# Editing a nanobody against a bacterial SnoaL-like protein

An arginine on a strand of the target, a bacterial SnoaL-like domain-containing protein, gave this site its character: it offered a nanobody both a backbone to hydrogen-bond with and a charge to pair with. All the interfaces described here were computer-generated, and the effects on binding were predicted from them rather than measured.

Target sequence: MTTTSPPTIDARLAALLDKQEISELLVRYMRAVDRGDVETARACYLPGATEDHGGVFTGTADDYIDSVAEALSHPKGVSSHVTTNILIELDGDRAQAESYVLAFARVRTPEGTVGDSLCGARLLDDLEKVDGRWGLRHRALRWDWNHDMERSEGWVYGLLTDPSNLVKSKKFPDDLVYRSFGENA

Starting nanobody: EVQLVESGGGLVQPGGSLRLSCAASGFKFKYSDMYWVRQAPGKGLEWVSEISKFLGTTKYPDSVKGRFTISRDNAKNTLYLQMNSLRPEDTAVYYCAKRNIFVEDPKDDYRGQGTLVTVSS

A model of the two together, with the target as the first chain:
């Protein structure tokens, strides 16, 4: 965008607030995915939004979420999506965002072997502000790289603690992140 | 509730062919990866085929590759296994299965009651 004069302080603050809200939306989506909070993940999309999952899926976001809901919400599932390198371009009540994702998942092959997979990918998002709230209008995923690895559960070569003592993350709604303010798990 | 009902098993001679069917209900079949597994007498479960939910990509272990073909009809919520060039070692109870690949314990898989295939002279 080109202007003949710099934006006002108020316009710059509004843009900063919009970018913060969009950034939080993007990371809230990934928490919802990793914790199996299916309805929060769905709510990040605007009604009628679309998903292009880089050759894995193309269609409505509702159909995409439906197609992965069971996998995401399984209490024994293990995944971690790290969102970073977020760049946002605003145009009024519309925005485009690029973000990078490191996506870890533990998987079981058809042969029954358990392994770990790490993918690098980018999300190219079209967003709209509707009724004062930002949401995804279209999400496109593009794959960059992948490493499939043998499962390892050494927990820092056995130096951390007895693995039976580790307090692990849980899925929605039981994870500690869903506690009320002032409540400890 | 997830229901999987296998049919089409029976007695067949070596070199023969058989087609198994699996009627699925209680879940969104078109969004599920689907599997056939079998259990021969006195043995554990053996995976025999997979068909993916999105691309319809098929996979087979070497023991059946080239002889078995998995397919699906999403409109009818039905999974199929075409078995050709059957051998006595293919004798087993065949199960239709629904798996979550993000769960390492196979006890959480869904399987039907199975259909018996006997390959014998």
């Amino acid at each position: 965008m080109t202007t003949t004069s710099p934006p006002t302080i108020d316009a710059r603050l509004a843009a900063l607030l919009d970018k913060q809200e969009i950034s939080e939306l993007l990371v809230r989506y990934m928490r919802a995915v990793d914790r199996g909070d299916v309805e929060t993940a769905r709510a990040c999309y605007l009604p009628g939004a679309t998903e292009d999952h880089g050759g894995v899926f193309t269609g409505t976001a509702d159909d995409y979420i439906d197609s992965v809901a069971e996998a995401l919400s399984h209490p024994k599932g293990v995944s971690s999506h790290v969102t970073t390198n977020i760049l946002i371009e605003l145009d009024g009540d519309r925005a485009q965002a690029e973000s990078y994702v490191l996506a870890f998942a533990r998987v079981r092959t058809p042969e029954g072997t358990v392994g770990d997979s790490l993918c690098g990918a980018r999300l190219l998002d079209d967003l709209e502000k509707v009724d004062g709230r930002w949401g995804l209008r279209h999400r496109a995923l593009r794959w960059d790289w992948n490493h499939d690895m043998e499962r390892s559960e050494g927990w820092v070569y056995g130096l951390l603690t007895d693995p039976s003592n580790l307090v692990k993350s849980k899925k929605f709604p039981d994870d500690l992140v869903y506690r009320s303010f002032g409540e400890n798990a | 509730e997830v229901q999987l009902v296998e049919s089409g098993g029976g007695l067949v001679q070596p070199g023969g062919s058989l087609r198994l069917s699996c009627a699925a209900s209680g879940f969104k079949f078109k969004y599920s990866d689907m599997y056939w597994v079998r259990q021969a007498p006195g043995k554990g479960l053996e995976w025999v085929s997979e068909i993916s939910k999105f691309l319809g990509t098929t996979k087979y272990p070497d023991s059946v590759k080239g002889r078995f073909t998995i397919s699906r009809d999403n409109a009818k919520n039905t999974l199929y296994l075409q078995m050709n060039s059957l051998r006595p070692e293919d004798t087993a109870v065949y199960y239709c299965a629904k798996r979550n690949i993000f769960v390492e314990d196979p006890k959480d898989d869904y399987r039907g009651q199975g259909t018996l295939v006997t390959v014998s002279s």

Numbering is sequential along each chain, not by an antibody scheme. The arginine, target R108, was held by the nanobody's CDR3, while CDR1 and CDR2 lay against the target helix around S67. Each step edited the best design so far, initially the starting nanobody. Edited residues always belong to the binder, and the residues they touch to the target.

## Step 1: F54S/L55F/P106E

In CDR2, F54 rested on target V56, F57 and S67, and L55 grazed G55. P106 in CDR3 only brushed R108. F54S/L55F/P106E was predicted to weaken binding greatly and was dropped. The variant could not be placed reliably on the target. Losing the ring at 54 is a plausible cause, though the three edits cannot be separated.

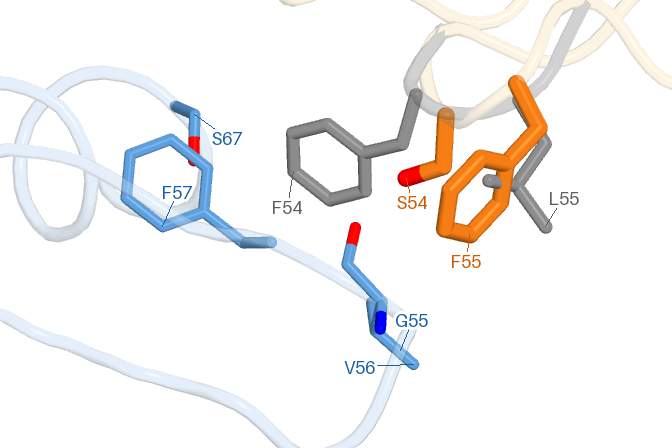
F54S/L55F laid onto the earlier design's pose, with old side chains gray, new ones orange, and target G55, V56, F57 and S67 blue. Throughout, dashed lines are the polar contacts of just the one model drawn; the text counts only contacts that most of the models share.

## Step 2: L55F/R99L/F102I

L55F came next with two CDR3 edits, R99L/F102I. R99 had hydrogen-bonded to the backbone of target P110, close to the like charge of R108, and F102 had covered A71, A105 and V107. The variant was expected to be a weaker binder and was set aside. F55 spread over target G55, V56 and F57, and L99 lay against P110, but I102 reached only A71. The lost strand contacts and hydrogen bond may have outweighed the gains.

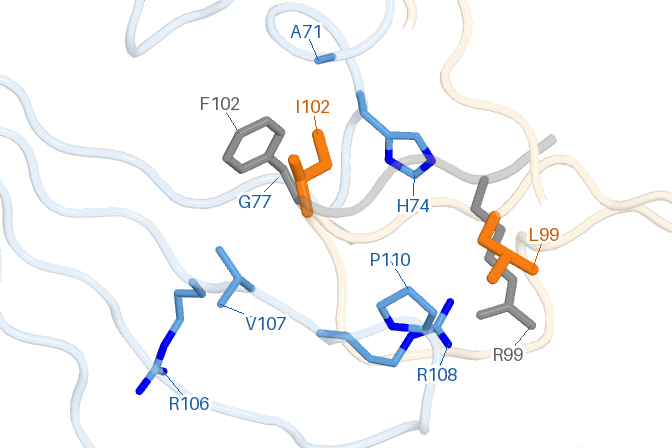
F102I/R99L with target A71, V107, R108 and P110.

## Step 3: I101P

I101P changed a CDR3 residue whose backbone hydrogen-bonded to that of target R108. The edit was computed to be unfavorable and was not kept. The hydrogen bond survived, but neighboring binder F102 lost touch with target V107, suggesting that proline's rigid ring shifted the loop in this design.

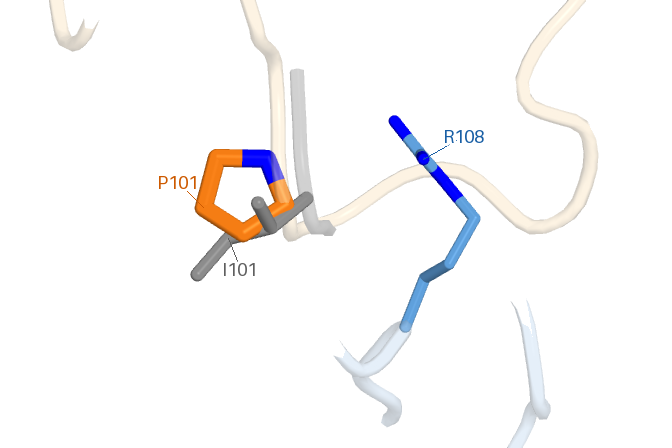
I101P beside target R108.

## Step 4: Y31N/F54W/R99W

Y31N/F54W/R99W involved all three CDRs. Y31 had hydrogen-bonded to target D63 and leaned on D66 and S67, F54 had sat on V56, F57 and S67, and R99 had bonded to the P110 backbone. The combination was predicted to strengthen binding and became the best design so far.

W54 kept the phenylalanine's contacts, extended to target Y64 and V68, and hydrogen-bonded to S67. W99 lay on T109 and P110 and bonded to the R108 backbone, while N31 touched S67. The larger ring at 54 and the removal of a like charge could both have helped, but no single edit can take the credit.

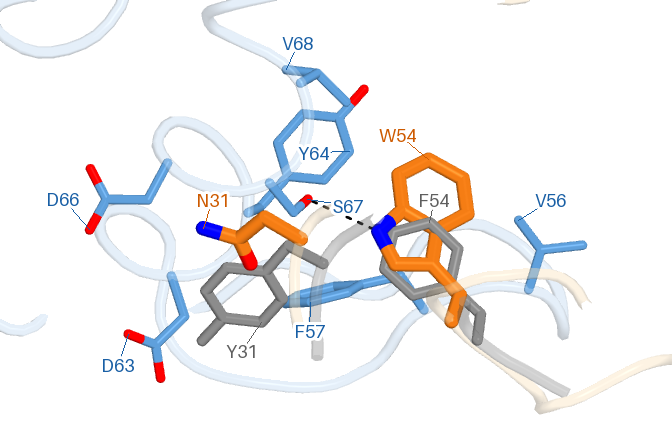
F54W/Y31N with target V56, F57, D63, Y64, S67 and V68.

## Step 5: E50I/W54Q/F102S

E50 in CDR2 touched target P110, W54 covered the patch around F57 and Y64, and F102 lay across A71, A105 and V107. With E50I/W54Q/F102S, the nanobody was expected to be a much weaker binder, and the edits were discarded. I50 made no lasting contact, Q54 held only F57 and the T58 backbone, and S102 turned to A71 and H74. Binder K28 and K30 gained salt bridges to target D66 and D63, which apparently could not replace the hydrophobic surface buried by two rings.

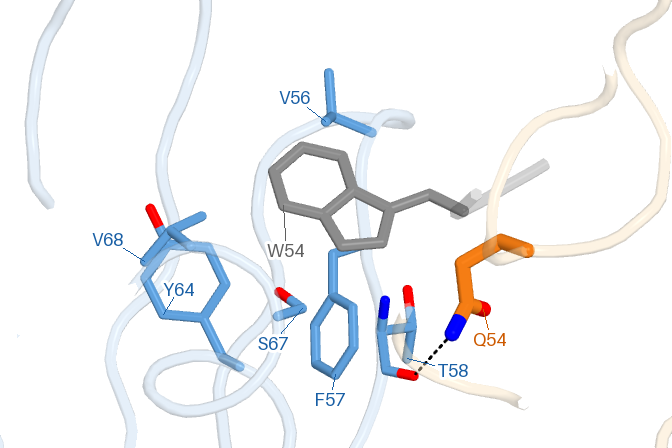
W54Q with target V56, F57, T58, Y64 and V68.

## Step 6: I101G/E104Q/D109I

I101 touched target V107 and bonded to the R108 backbone, while E104 and D109 formed salt bridges with R151 and R108, respectively. I101G/E104Q/D109I was computed to be highly unfavorable and went no further. No dependable arrangement of the complex emerged. Removing two charge pairs while adding a flexible glycine may have left CDR3 unanchored.

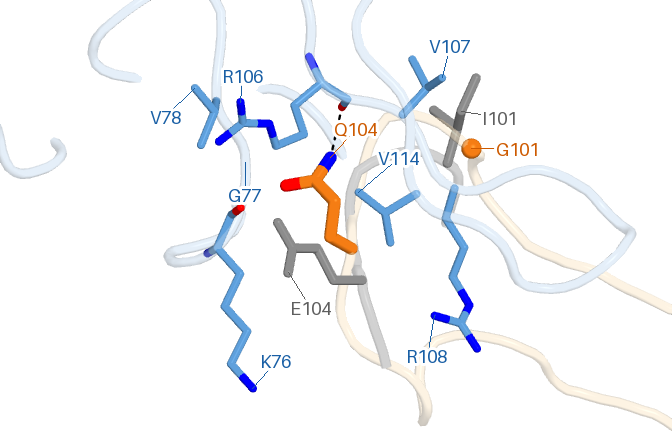
E104Q/I101G with target K76, V107, R108 and V114.

## Step 7: S52G

S52G removed a CDR2 side chain that had no consistent contact with the target. It was predicted to strengthen binding and was carried forward. Glycine made no steady contact either. Elsewhere, binder W99 settled against target R108 and binder F102 left V107. These contacts do not explain the gain, though glycine might let the loop carrying W54 sit more comfortably.

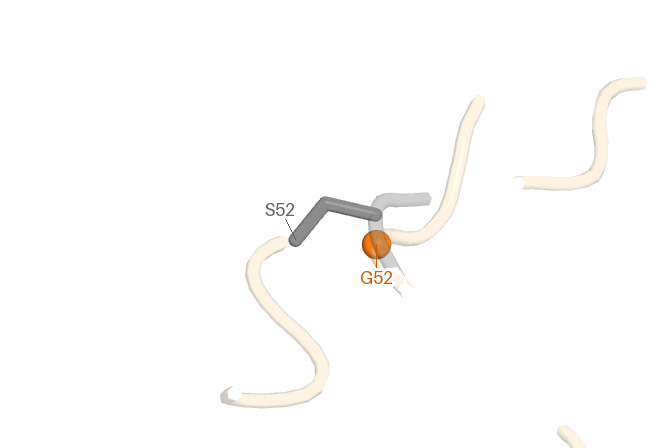
S52G, with no target residue near enough to be drawn.

## Step 8: W99R/I101P/K107D

W99 lay along target R108 to P110, I101 met V107 and the R108 backbone, and K107 in CDR3 had no regular partner. W99R/I101P/K107D was predicted to leave binding about the same, so the best design so far stood. R99 bonded to the T109 backbone near the like charge of R108, and P101 kept the backbone bond. Binder F102 traded target A71 for V107, so gains and losses may have canceled.

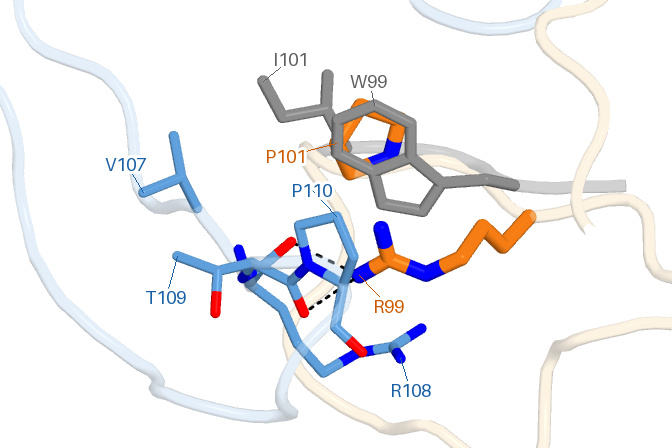
W99R/I101P with target V107, R108, T109 and P110.

## Step 9: N100E

N100E put an acid into CDR3 where asparagine had rested on target A71. A weaker binder was expected, and asparagine stayed. E100 gained a backbone hydrogen bond to R108 but sat near target E70, and repulsion between the two carboxylates is the likely cost.

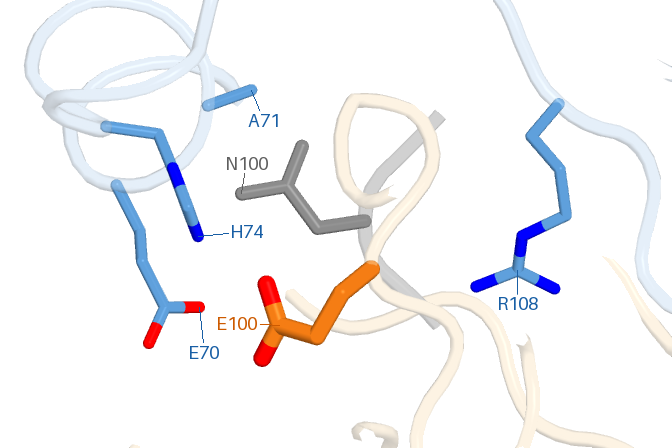
N100E with target E70, A71, H74 and R108.

## Step 10: N31Y/K53Q/W99G

N31, K53 and W99 each hydrogen-bonded to the target backbone, at D66, S67 and R108, respectively. N31Y/K53Q/W99G was predicted to weaken binding sharply and was dropped. Y31 recovered its bond to D63, but Q53 and G99 hardly reached the target, and binder W54 slipped off Y64. Loosening the hold on the helix and on the R108 region together probably cost too much.

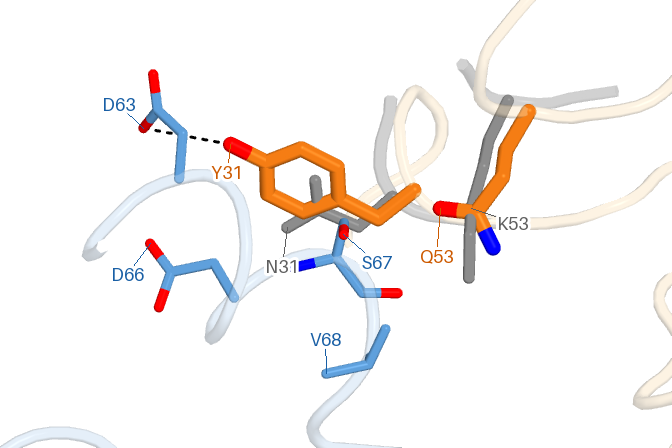
N31Y/K53Q with target D63, D66, S67 and V68.

## Step 11: N31Y/W54F/K107E

N31Y/W54F/K107E restored two starting residues and reversed a charge with no steady partner. N31 had met target D66 and S67, and W54 had spanned V56, F57, Y64, S67 and V68. The set was computed to be unfavorable and was not adopted. Y31 touched the helix without a hydrogen bond, F54 gave up Y64, V68 and the bond to S67, and E107 stayed unpaired. A poorer grip on the helix seems the simplest explanation.

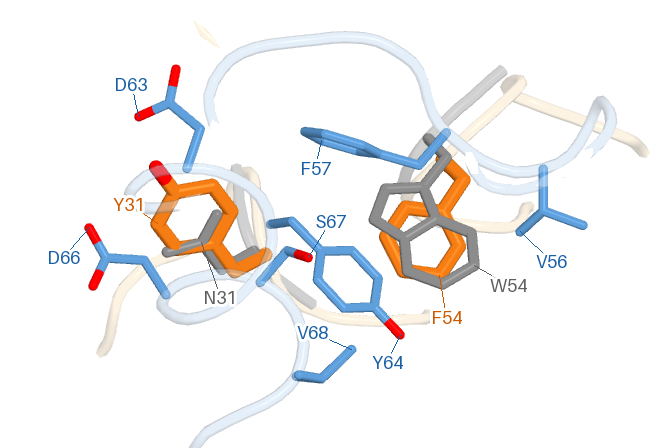
W54F/N31Y with target V56, F57, Y64, D66, S67 and V68.

## Step 12: E50T/W99R/I101P

E50 touched target P110 near the like charge of E111, W99 lay along R108 to P110, and I101 met V107 and the R108 backbone. E50T/W99R/I101P was expected to give a stronger binder and became the best design so far.

T50 only skimmed P110, R99 bonded to the P110 backbone, and P101 kept the bond to R108. Step 8 shared two of these edits without a gain, which points toward relief of the repulsion with target E111. The comparison is imperfect, because that variant also carried K107D.

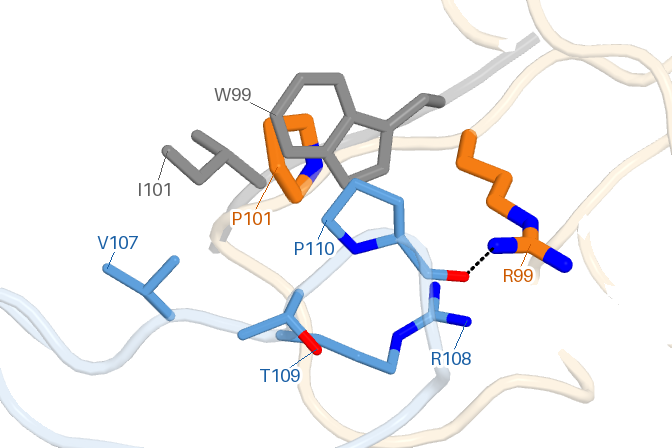
W99R/I101P beside target V107, R108, T109 and P110.

## Step 13: W54Y

W54Y replaced the indole spanning target V56, F57, Y64, S67 and V68 with a phenol. Binding was predicted to weaken, so tryptophan remained. Tyrosine still hydrogen-bonded to S67 but missed Y64 and V68, suggesting that the bond is not enough without the broad ring.

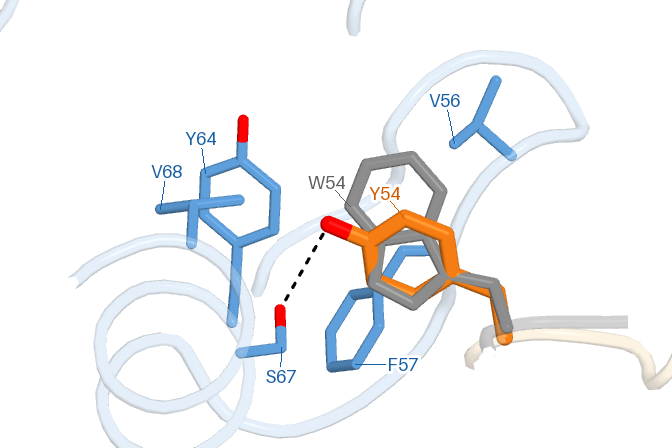
W54Y with target V56, F57, Y64, S67 and V68.

## Step 14: R99F

R99 bonded to the backbone of target P110 while sitting near the positive R108. R99F was computed to be unfavorable and was discarded. The ring lay on R108, T109 and P110 but could form no hydrogen bond, and binder D105 lost its salt bridge to target K76. Those polar contacts may have mattered more than removing the like charge.

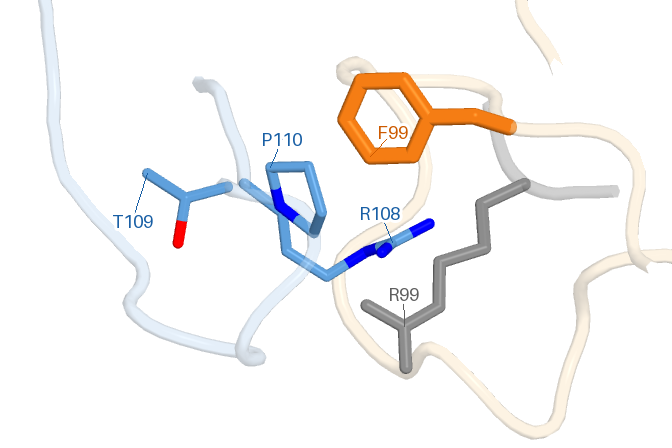
R99F with target R108, T109 and P110.

## Step 15: P101Y

P101Y replaced the proline that bonded to the backbone of target R108. The result was expected to be a weaker binder, and proline stayed. Y101 kept the bond and added contact with V107, while binder E104 lost some contact with target R151. The contacts give no clear reason, and since proline had itself been unfavorable in step 3, the preference here may depend on the surrounding residues.

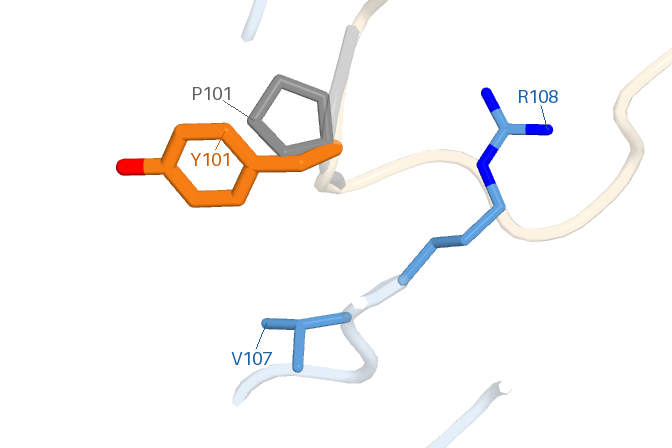
P101Y with target V107 and R108.

## Step 16: W54F

W54F, now on its own, changed the residue that covered the patch around target F57 and Y64 and hydrogen-bonded to S67. It was predicted to weaken binding and was not kept. Phenylalanine touched the same residues but lacked the hydrogen bond, and binder K107 came near the like charge of target K76. Together with step 13, this suggests that tryptophan supplied both reach and a hydrogen-bond donor.

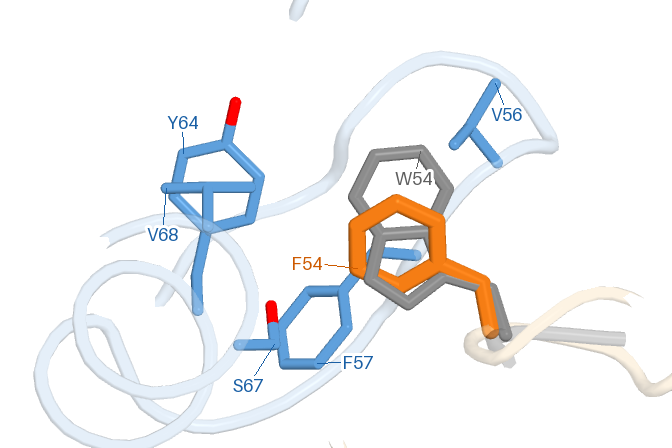
W54F with target V56, F57, Y64, S67 and V68.

## Step 17: W54L/K98I/R99N

W54 sat on the same patch, K98 in CDR3 formed a salt bridge with target E70, and R99 bonded to the P110 backbone. W54L/K98I/R99N was computed to be strongly unfavorable and was dropped. Its placement was too uncertain to read contacts from, perhaps because three separate anchors had gone at once.

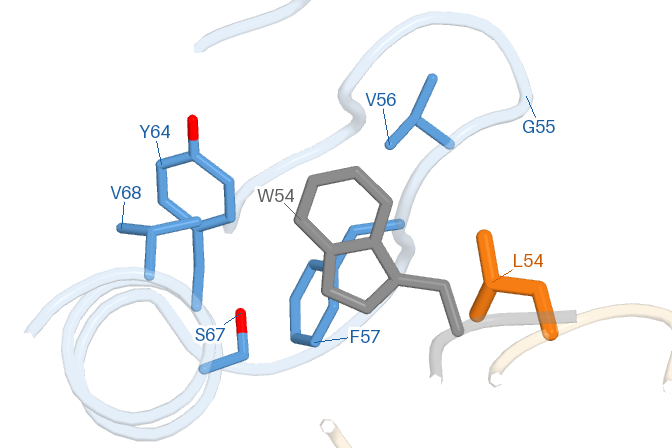
W54L with target V56, F57, Y64, S67 and V68.

## Step 18: N31Q

N31Q lengthened the CDR1 side chain that bonded to the backbone of target D66 and touched S67. A weaker binder was expected, so asparagine was retained. Q31 lay against both residues without the hydrogen bond, probably because the extra methylene put its amide out of position.

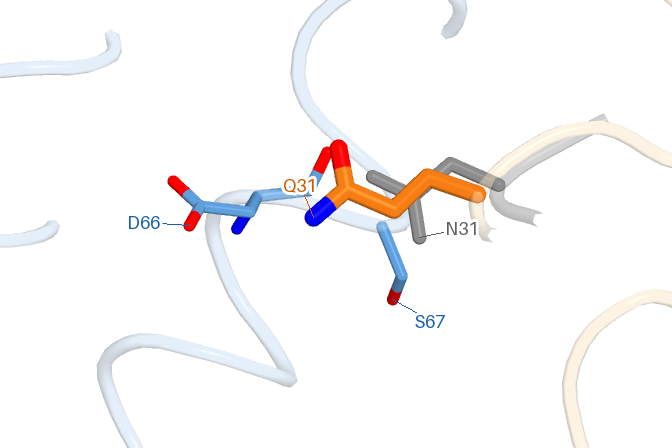
N31Q with target D66 and S67.

## What this target wants from a binder

The best design overall came from step 12 and carried Y31N/E50T/S52G/F54W/I101P, with position 99 back at its original arginine. It was expected to be a much stronger binder than the start, and its interface was modeled with confidence.

Final nanobody: EVQLVESGGGLVQPGGSLRLSCAASGFKFKNSDMYWVRQAPGKGLEWVSTIGKWLGTTKYPDSVKGRFTISRDNAKNTLYLQMNSLRPEDTAVYYCAKRNPFVEDPKDDYRGQGTLVTVSS

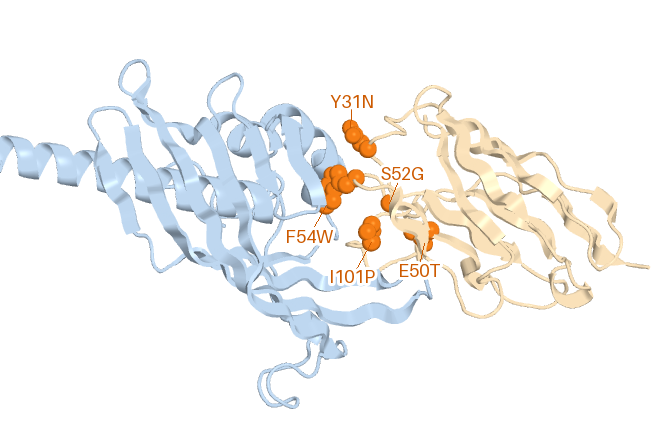
The final complex, with the target pale blue, the binder pale orange and the side chains that differ from the start as orange spheres.

The predictions most clearly favored tryptophan at binder position 54, covering target V56, F57, Y64 and V68 while hydrogen-bonding to S67. Neither tyrosine nor phenylalanine matched it. Nearby they favored glycine at 52 and a short amide at 31, which, like binder K53, bonded to the helix backbone. Less directly, they favored a small neutral residue at 50, near target E111.

In CDR3, the favored design held target R108 through backbone bonds from P101 and V103 and a salt bridge from D109, with F102 on target A105 and V107. Proline at 101 was favored only in context, and at 99 a hydrogen-bonding arginine was preferred to phenylalanine. Binder K98 paired with target E70, E104 with R151, and D105 and D108 with K76, although none of these pairs, nor F102, was tested alone.

The predictions argued against an acid at binder position 100, against shrinking the aromatics at 54 and 102, and against giving up hydrogen bonds or salt bridges for extra nonpolar contact.